Binding an acidic surface on a RidA family protein

The site on this RidA family protein mixes acidic side chains with small nonpolar patches, spread over helices and loops. A binder has to cover the patches while leaving each nearby carboxylate either a polar partner or access to water.

Target sequence: MRRVIRVEQGPQYDDSYPLSQGIETENFVFANGMAFDNETRTRMAEAESIADETRIVLESLSAVLADAGCTIEDVVKTTVYLSEREYYDEMNSVYTQYWKPGEFPTRATVYVGIGSQCRVEIDAIAVKRGRS

Starting binder, 94 residues: MRIIYDNNNPKIGSRVIMVLVPAEPGDSIEAIVADVLREVGITDFDLEMLEPKSKKSAPPRAKAIDKGKGDRKVDVSVWRLSNGSLLVIVIAEN

Backbone model:
């Protein structure tokens, strides 16, 4: 099975955008988080600092996961995209709050241009664990 | 309501708690946030609901001061799921 996940807040990818907030499959959930404002088509005003932006991104991912019956604990892989190397420590200060020590997913951190003046974007893959 | 995640580690700079709340259209978001704070053990607090600047994209958000633990700062966001339930995310400074 394959279900597009649309939570009410966060990036609202209407039909004008060729992408989804999240996809639920039988065994996995795929989620993308950006602090994107659909009305201005730029970064949310609430994402003032890198810490604020990272928090919004991780909250958005958590909502997508919860829509599929998962939590951040079910995430086995993230990819963190940063627009500048200087953002690493501040991003990481928020990111590390979401998992218990010893339970972090695998992670790549990639420095790359990000659309819409966003500075932090995170992909996540979660495994659905509720079987039997 | 049900706590679905709690990082519950005093060595981390903040406690992150996620609470799933059944909700009906028209329920007060402020009242739900207050109930969630009590559910997670924050019972003496000042609460301020914030007006979103990114009106449709940003979740409802609140700030609380936990008077029971030295006026520590608490941030709350509320995310509505596709089935109408709310995910309430509480981040409390340690």
């Amino acid at each position: 099975m394959r279900r597009v996940i649309r939570v009410e807040q966060g990036p609202q990818y209407d039909d004008s955008y060729p992408l989804s907030q999240g996809i639920e499959t039988e065994n996995f959930v795929f989620a993308n988080g950006m602090a994107f404002d659909n009305e201005t088509r730029t970064r949310m005003a609430e994402a003032e600092s890198i810490a604020d932006e990272t928090r919004i991104v991780l909250e958005s991912l958590s909502a997508v996961l919860a829509d599929a019956g998962c939590t951040i604990e079910d995430v086995v892989k993230t990819t963190v995209y940063l627009s500048e190397r200087e953002y690493y420590d501040e991003m990481n200060s928020v990111y590390t709050q979401y998992w218990k020590p010893g339970e972090f997913p695998t992670r790549a951190t990639v420095y790359v241009g990000i659309g819409s003046q966003c500075r932090v974007e995170i992909d996540a893959i979660a495994v659905k664990r509720g079987r039997s | 309501m049900r706590i679905i995640y709690d990082n519950n580690n005093p060595k981390i700079g903040s406690r992150v708690i996620m609470v799933l709340v059944p909700a009906e259209p028209g329920d007060s978001i402020e009242a739900i946030v207050a109930d969630v704070l009590r559910e997670v053990g924050i019972t003496d607090f000042d609460l301020e609901m914030l007006e979103p600047k990114s009106k449709k994209s940003a979740p409802p958000r609140a700030k609380a001061i936990d008077k029971g633990k030295g006026d520590r700062k608490v941030d709350v966001s509320v995310w509505r799921l596709s089935n109408g339930s709310l995910l309430v995310i509480v981040i409390a400074e340690n």

At the start, binder strands lay W79, L81 and L87 against the target helix carrying E59, A63 and A66. Binder Y5 and V16 sit by target Y98, and a binder loop reaches target D37 and E46.

All structures and effects on binding here come from computer prediction, and none is measured. Replacements are always in the binder, and each design is built on and compared with the reference, the best design so far.

Design 1. Are I to W at position 12 and S to Y at position 77 predicted to strengthen or weaken binding?

Result: They are predicted to weaken it. In its loop, W12 keeps target P101 but leaves Q97. On the strand, Y77 rests against target E59 without serine's hydrogen bond, and binder R61 loses its salt bridge to E59. Depriving that carboxylate of partners may be the cost.

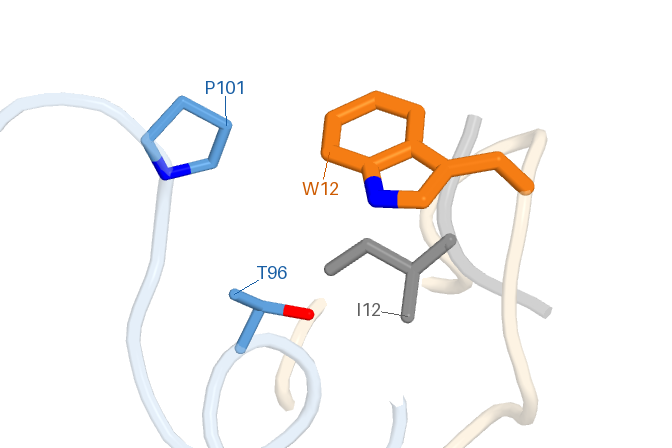
I to W at position 12 near target T96 and P101, with the old binder laid onto the new pose, the old side chain gray, the new one orange and target residues blue. Throughout, dashed lines are the polar contacts of just the one model drawn; the text counts only contacts that most of the models share.

Design 2. Do I to M at position 12 and R to E at position 80 give better affinity than the reference has?

Result: No, predicted affinity is far poorer. No reliable bound arrangement emerges, so the new contacts are unknown. Binder R80 forms a salt bridge with target E8 in the reference, which makes charge repulsion a plausible contributor.

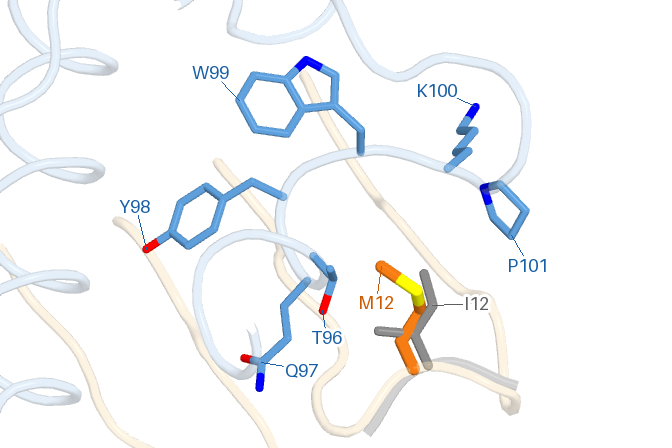
I to M at position 12, laid onto the earlier pose near target Q97 and P101.

Design 3. Could A to H at position 58, S to H at 77, W to E at 79 and I to K at 89 cost the binder some grip?

Result: Yes, the modelled grip loosens greatly. Tryptophan's packing on the target helix disappears, E79 lies near the like charge of target E8, and H77 makes no lasting contact. H58 reaches target E8 and K89 pairs with target E59, but the binder shifts and its Y5 leaves target I72 and E73.

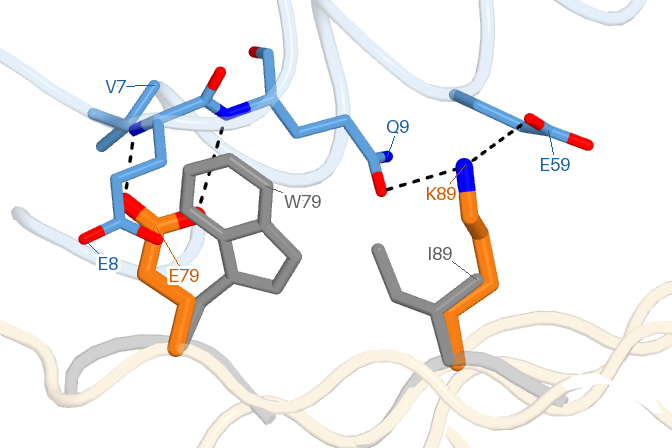
W to E at position 79 and I to K at 89 near target E8, Q9 and E59, with the old binder laid onto the new pose.

Design 4. Do N to E at position 7 and R to A at position 80 raise, lower or preserve binding?

Result: They roughly preserve predicted binding, and the reference stays. E7 trades a hydrogen bond to the target Q97 backbone for packing against W99 and K100. A80 loses the salt bridge to target E8 but keeps their backbone hydrogen bond, suggesting that this bridge is dispensable.

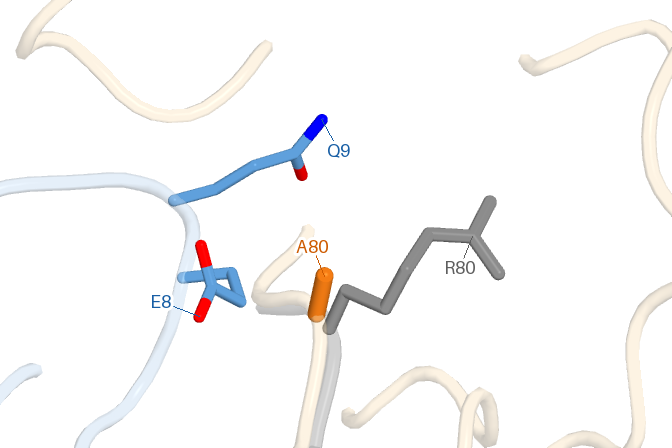
R to A at position 80 beside target E8 and Q9.

Design 5. True or false: with S to G at position 14 and K to R at position 56, the binder holds less tightly than the reference?

Result: False; it is predicted to bind more tightly and becomes the reference. G14 gives up a hydrogen bond from its strand to target Q97, while R56, like the lysine, only grazes target E39. Binder R80 also loses some contact with target E8. These contacts do not explain the gain.

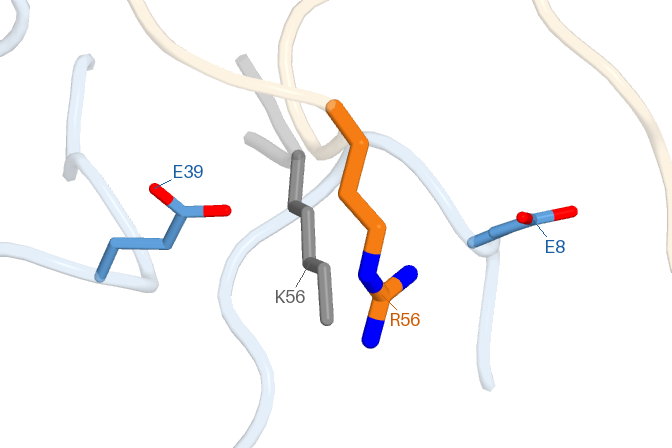
K to R at position 56 near target E8 and E39.

Design 6. Would N to Y at position 9 and S to N at position 77 disrupt binding?

Result: Yes, predicted binding is badly disrupted. Y9 still lies against target P101, and N77 still hydrogen bonds to target E59. However, binder R61 loses its bridge to E59, as in design 1, so a larger residue at 77 may interfere with that pairing.

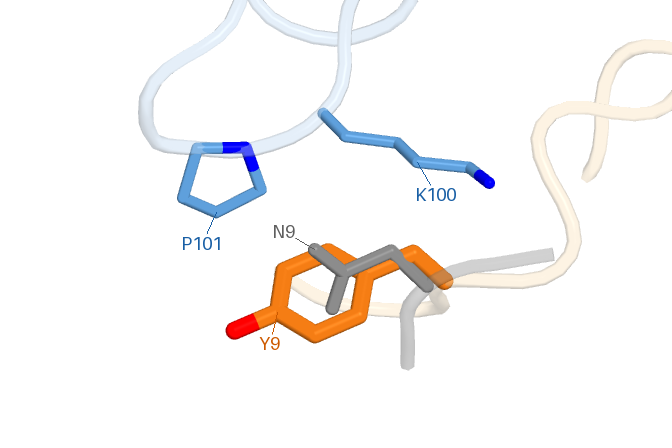
N to Y at position 9 beside target K100 and P101.

Design 7. Are Y to L at position 5 and I to R at position 12 expected to strengthen or weaken binding?

Result: They are expected to weaken it. On the first strand, L5 still meets target I72 and E73 but has no hydroxyl to bond with the target Y98 backbone. R12 exchanges packing against target Q97 and P101 for a hydrogen bond to T96. Either loss could matter.

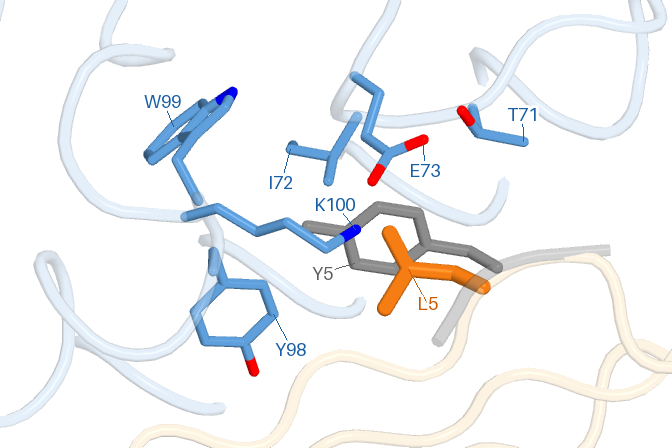
Y to L at position 5 among target I72, E73 and Y98.

Design 8. Do S to K at position 82 and I to H at position 89 improve affinity?

Result: No, computed affinity is poorer. K82 loses the loop's hydrogen bonds to target D67 and brings positive charge close to target R3. H89 lies against target E59 much as isoleucine does, so position 82 looks the likelier cause.

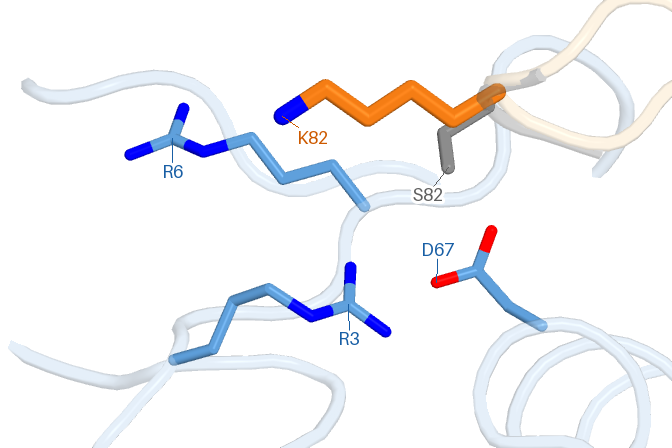
S to K at position 82 near target R3, R6 and D67.

Design 9. Could K to Y at position 53 and R to L at position 80 cost the binder some grip?

Result: Yes, the predicted grip is much looser. K53 packs against target A45 and E46 and forms a salt bridge with E48, whereas Y53 only skims this acidic region. L80 keeps the backbone hydrogen bond to target Q9. Since design 4 tolerates alanine at 80, suspicion falls mainly on losing the lysine.

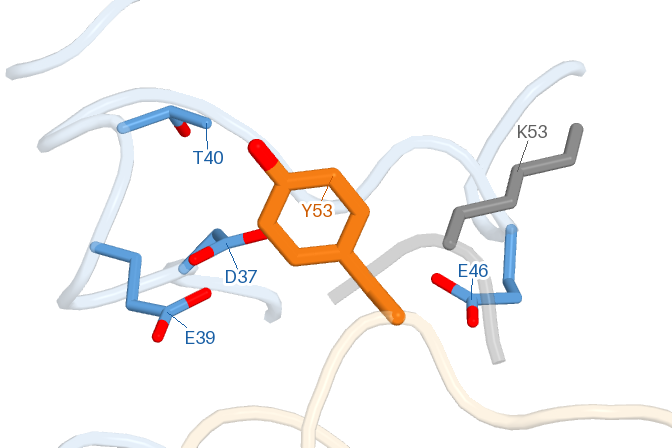
K to Y at position 53 near target D37, T40 and E46, with the old binder laid onto the new pose.

Design 10. Do N to D at position 83 and N to Q at position 94 raise, lower or preserve binding?

Result: They raise predicted binding, and this design becomes the reference. Neither loop position touches the target consistently, before or after. Binder S54 gains contacts with target D37, M44 and A45, but any link to the replacements is indirect and unexplained.

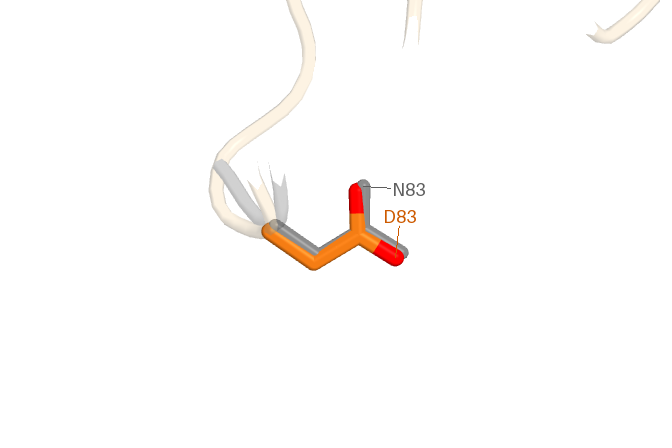
N to D at position 83, with no target residue close enough to draw.

Design 11. True or false: K to E at position 53 and L to G at position 81 make binding less tight?

Result: True, modelled binding is far less tight. E53 stays against target A45 but loses the hydrogen bond to E46 and the salt bridge to E48. G81 has no side chain to cover target A63 and A66. Both charge pairing and nonpolar packing suffer, and their shares cannot be separated.

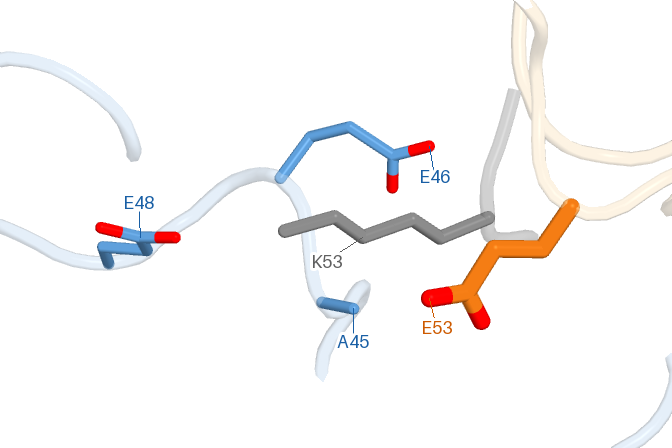
K to E at position 53 beside target A45, E46 and E48.

Design 12. Would Y to W at position 5 and L to R at position 81 disrupt binding?

Result: Yes, severe disruption is predicted. W5 retains most of tyrosine's contacts, including the bond to the target Y98 backbone. R81 hydrogen bonds to the target A66 backbone but loses leucine's packing on A63, A66 and D67. A charged side chain probably suits the alanine patch poorly.

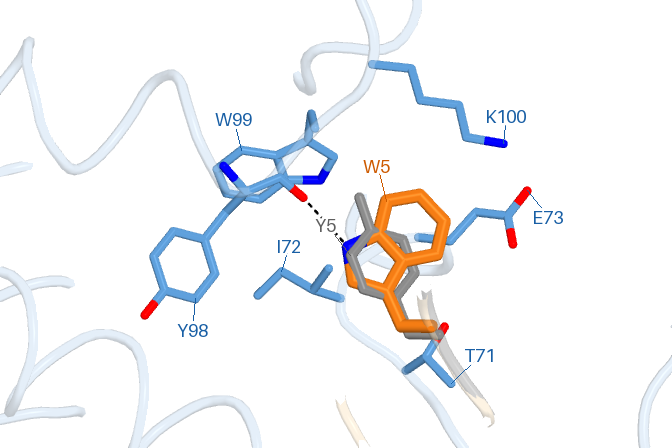
Y to W at position 5 among target I72, E73, Y98 and K100.

Design 13. Are V to S at position 16, K to Q at 55, P to V at 60 and L to Q at 87 predicted to strengthen or weaken binding?

Result: They are predicted to weaken it greatly. S16 hardly reaches target Q97 and Y98, V60 leaves target Q9, and Q55 loses a marginal contact with target E39. Q87 bonds to the target helix backbone but no longer packs against A63 and A66. The new hydrogen bonds apparently cannot repay the lost packing.

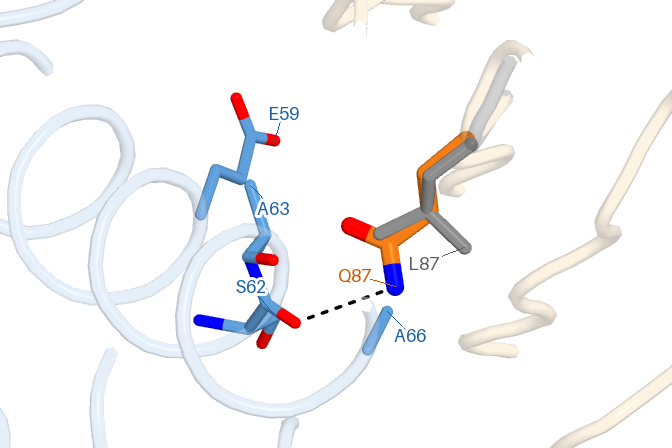
L to Q at position 87 beside target S62, A63 and A66.

Design 14. Do I to V at position 4, S to F at 54, R to E at 56 and S to D at 77 give better affinity?

Result: No, predicted affinity is far poorer, and the binder cannot be placed with confidence. In the reference, I4 touches target T71, S54 hydrogen bonds to target D37 and E46, and R56 and S77 meet target E39 and E59 respectively. Removing the hydroxyl at 54 and setting acids opposite acids could both contribute.

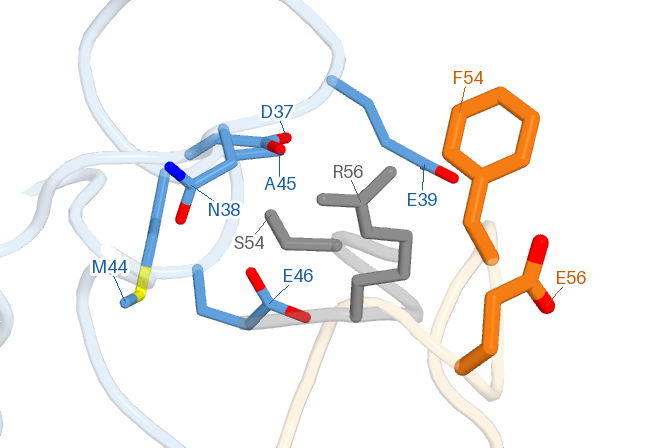
S to F at position 54 and R to E at 56, laid onto the earlier pose near target D37, E39 and E46.

Design 15. Could N to D at position 8, I to S at 12, R to H at 15 and V to I at 16 cost the binder some grip?

Result: No, the predicted grip tightens, and this becomes the reference. I16 keeps valine's place against target Q97 and Y98, perhaps filling it better, and the backbone of binder G14 gains a hydrogen bond to Q97. D8 only brushes target K100, S12 is as marginal as the isoleucine has become, and position 15 stays off the interface. No single replacement can take the credit.

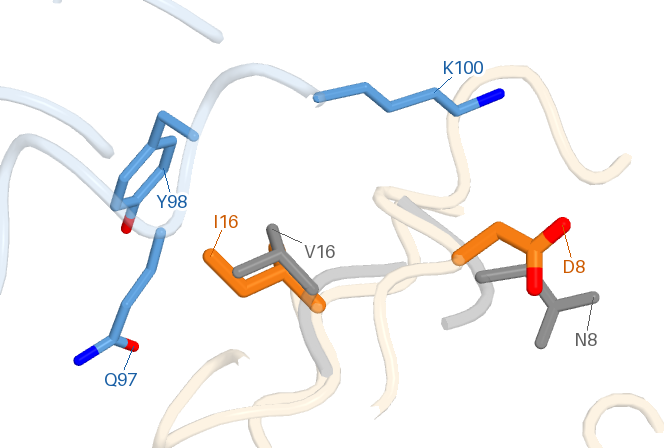
V to I at position 16 and N to D at 8 near target Q97, Y98 and K100.

Design 16. Do K to R at position 55 and L to F at position 87 raise, lower or preserve binding?

Result: They lower computed binding. R55 still grazes target E39, and F87 covers target S62, A63 and A66 as leucine does, so the local contacts explain little. Elsewhere, binder S57 loses hydrogen bonds to target G10 and N38, which may signal a less well seated loop.

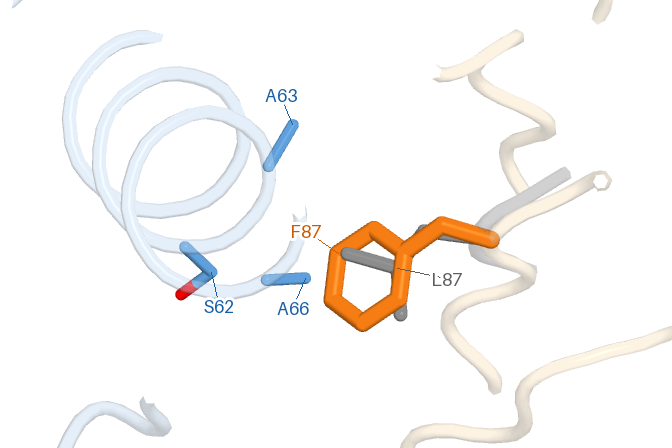
L to F at position 87 beside target S62, A63 and A66.

Design 17. True or false: S to N at position 54 and R to G at position 61 make binding less tight?

Result: True, it is predicted to be less tight. N54 keeps a hydrogen bond to target D37 and also reaches E39, though neighbouring binder K53 loses packing on target A45 and E46. G61 removes the salt bridge to target E59, a loss that also accompanies the setbacks in designs 1 and 6.

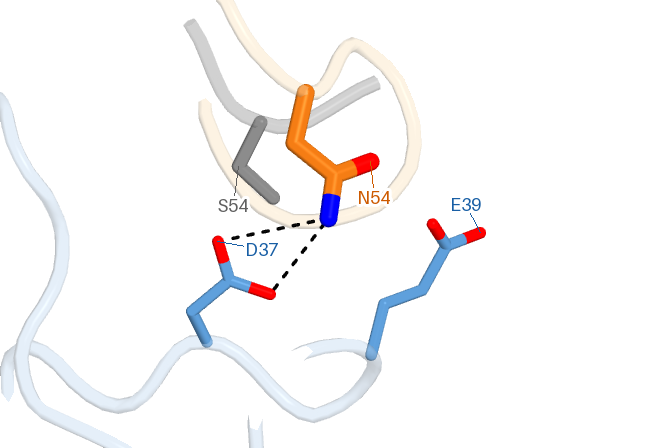
S to N at position 54 beside target D37 and E39.

Design 18. Would Y to R at position 5 and L to K at position 81 disrupt binding?

Result: Yes, modelled binding is disrupted. R5 preserves tyrosine's contacts and adds a salt bridge to target E73. However, K81 no longer covers target A63, and binder G14 loses its bond to target Q97. The added charge pair seems insufficient to offset these losses.

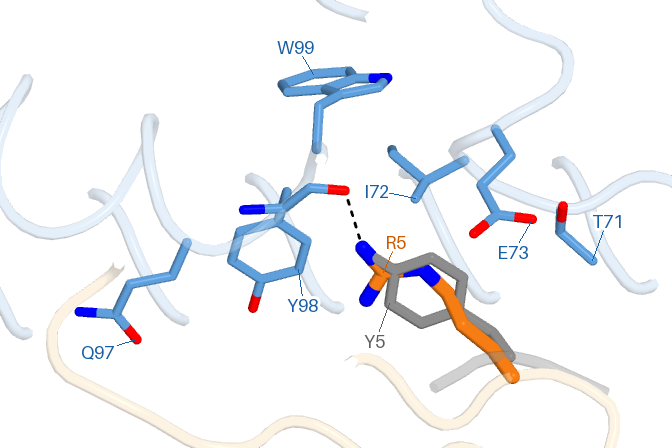
Y to R at position 5 among target I72, E73 and Y98.

Design 19. Are Y to G at position 5, S to H at 12, R to E at 61 and W to Y at 79 expected to strengthen or weaken binding?

Result: They are expected to weaken it greatly. G5 abandons target I72, E73 and Y98, while E61 pairs with target R55 but faces the like charge of E59. Y79 gains a hydrogen bond to target E59 and loses contact with S60, and H12 bonds to target T96. Lost packing and repulsion probably outweigh these additions.

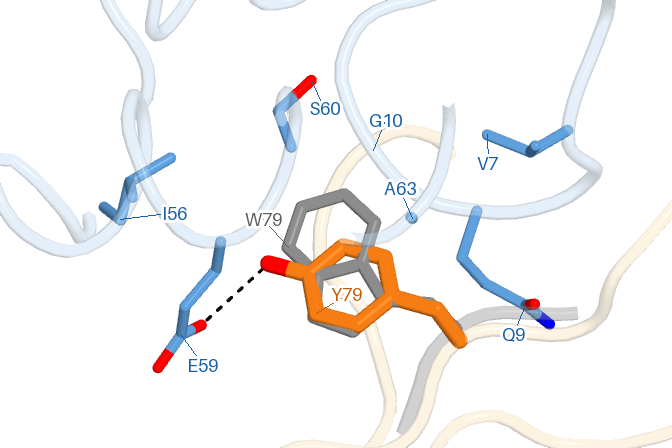
W to Y at position 79 among target Q9, E59, S60 and A63.

The best overall is design 15, which also carries the replacements from designs 5 and 10. Its interface is modelled with confidence, and its predicted binding is far better than that of the starting binder.

Final sequence: MRIIYDNDNPKSGGHIIMVLVPAEPGDSIEAIVADVLREVGITDFDLEMLEPKSKRSAPPRAKAIDKGKGDRKVDVSVWRLSDGSLLVIVIAEQ

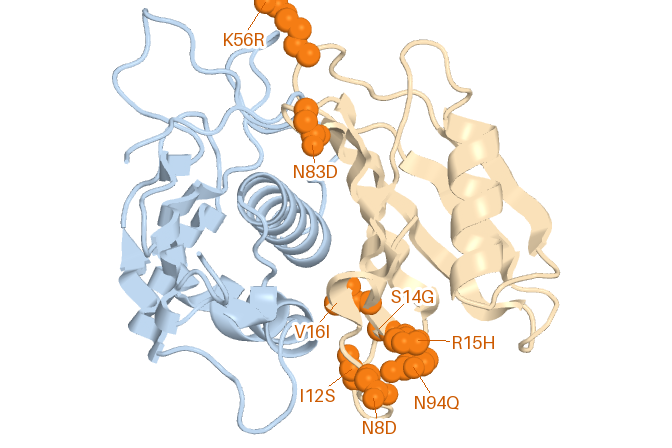
The whole final complex, with the target pale blue, the binder pale orange and side chains that differ from the start as orange spheres.

What does this target want from a binder? The predictions favor nonpolar cover over target A63 and A66, supplied by binder W79, L81 and L87. Beside target Y98, they favor a branched nonpolar residue at binder position 16 and a side chain at 5 that both packs and donates a hydrogen bond, as tyrosine does. The target's acids are best met by positive or small polar binder residues: R61 and S77 at E59, K53 near E46, S54 at D37, and S82 at D67. Binder position 80 seems to contribute mainly through its backbone.

The predictions argue against adding acids opposite the target's acids, enlarging binder position 77, or putting glycine or polar residues over the alanine patch. The predicted gains come from designs that keep the central contacts and make conservative or peripheral replacements. Because every design changes several residues together, each preference for a single position remains an inference.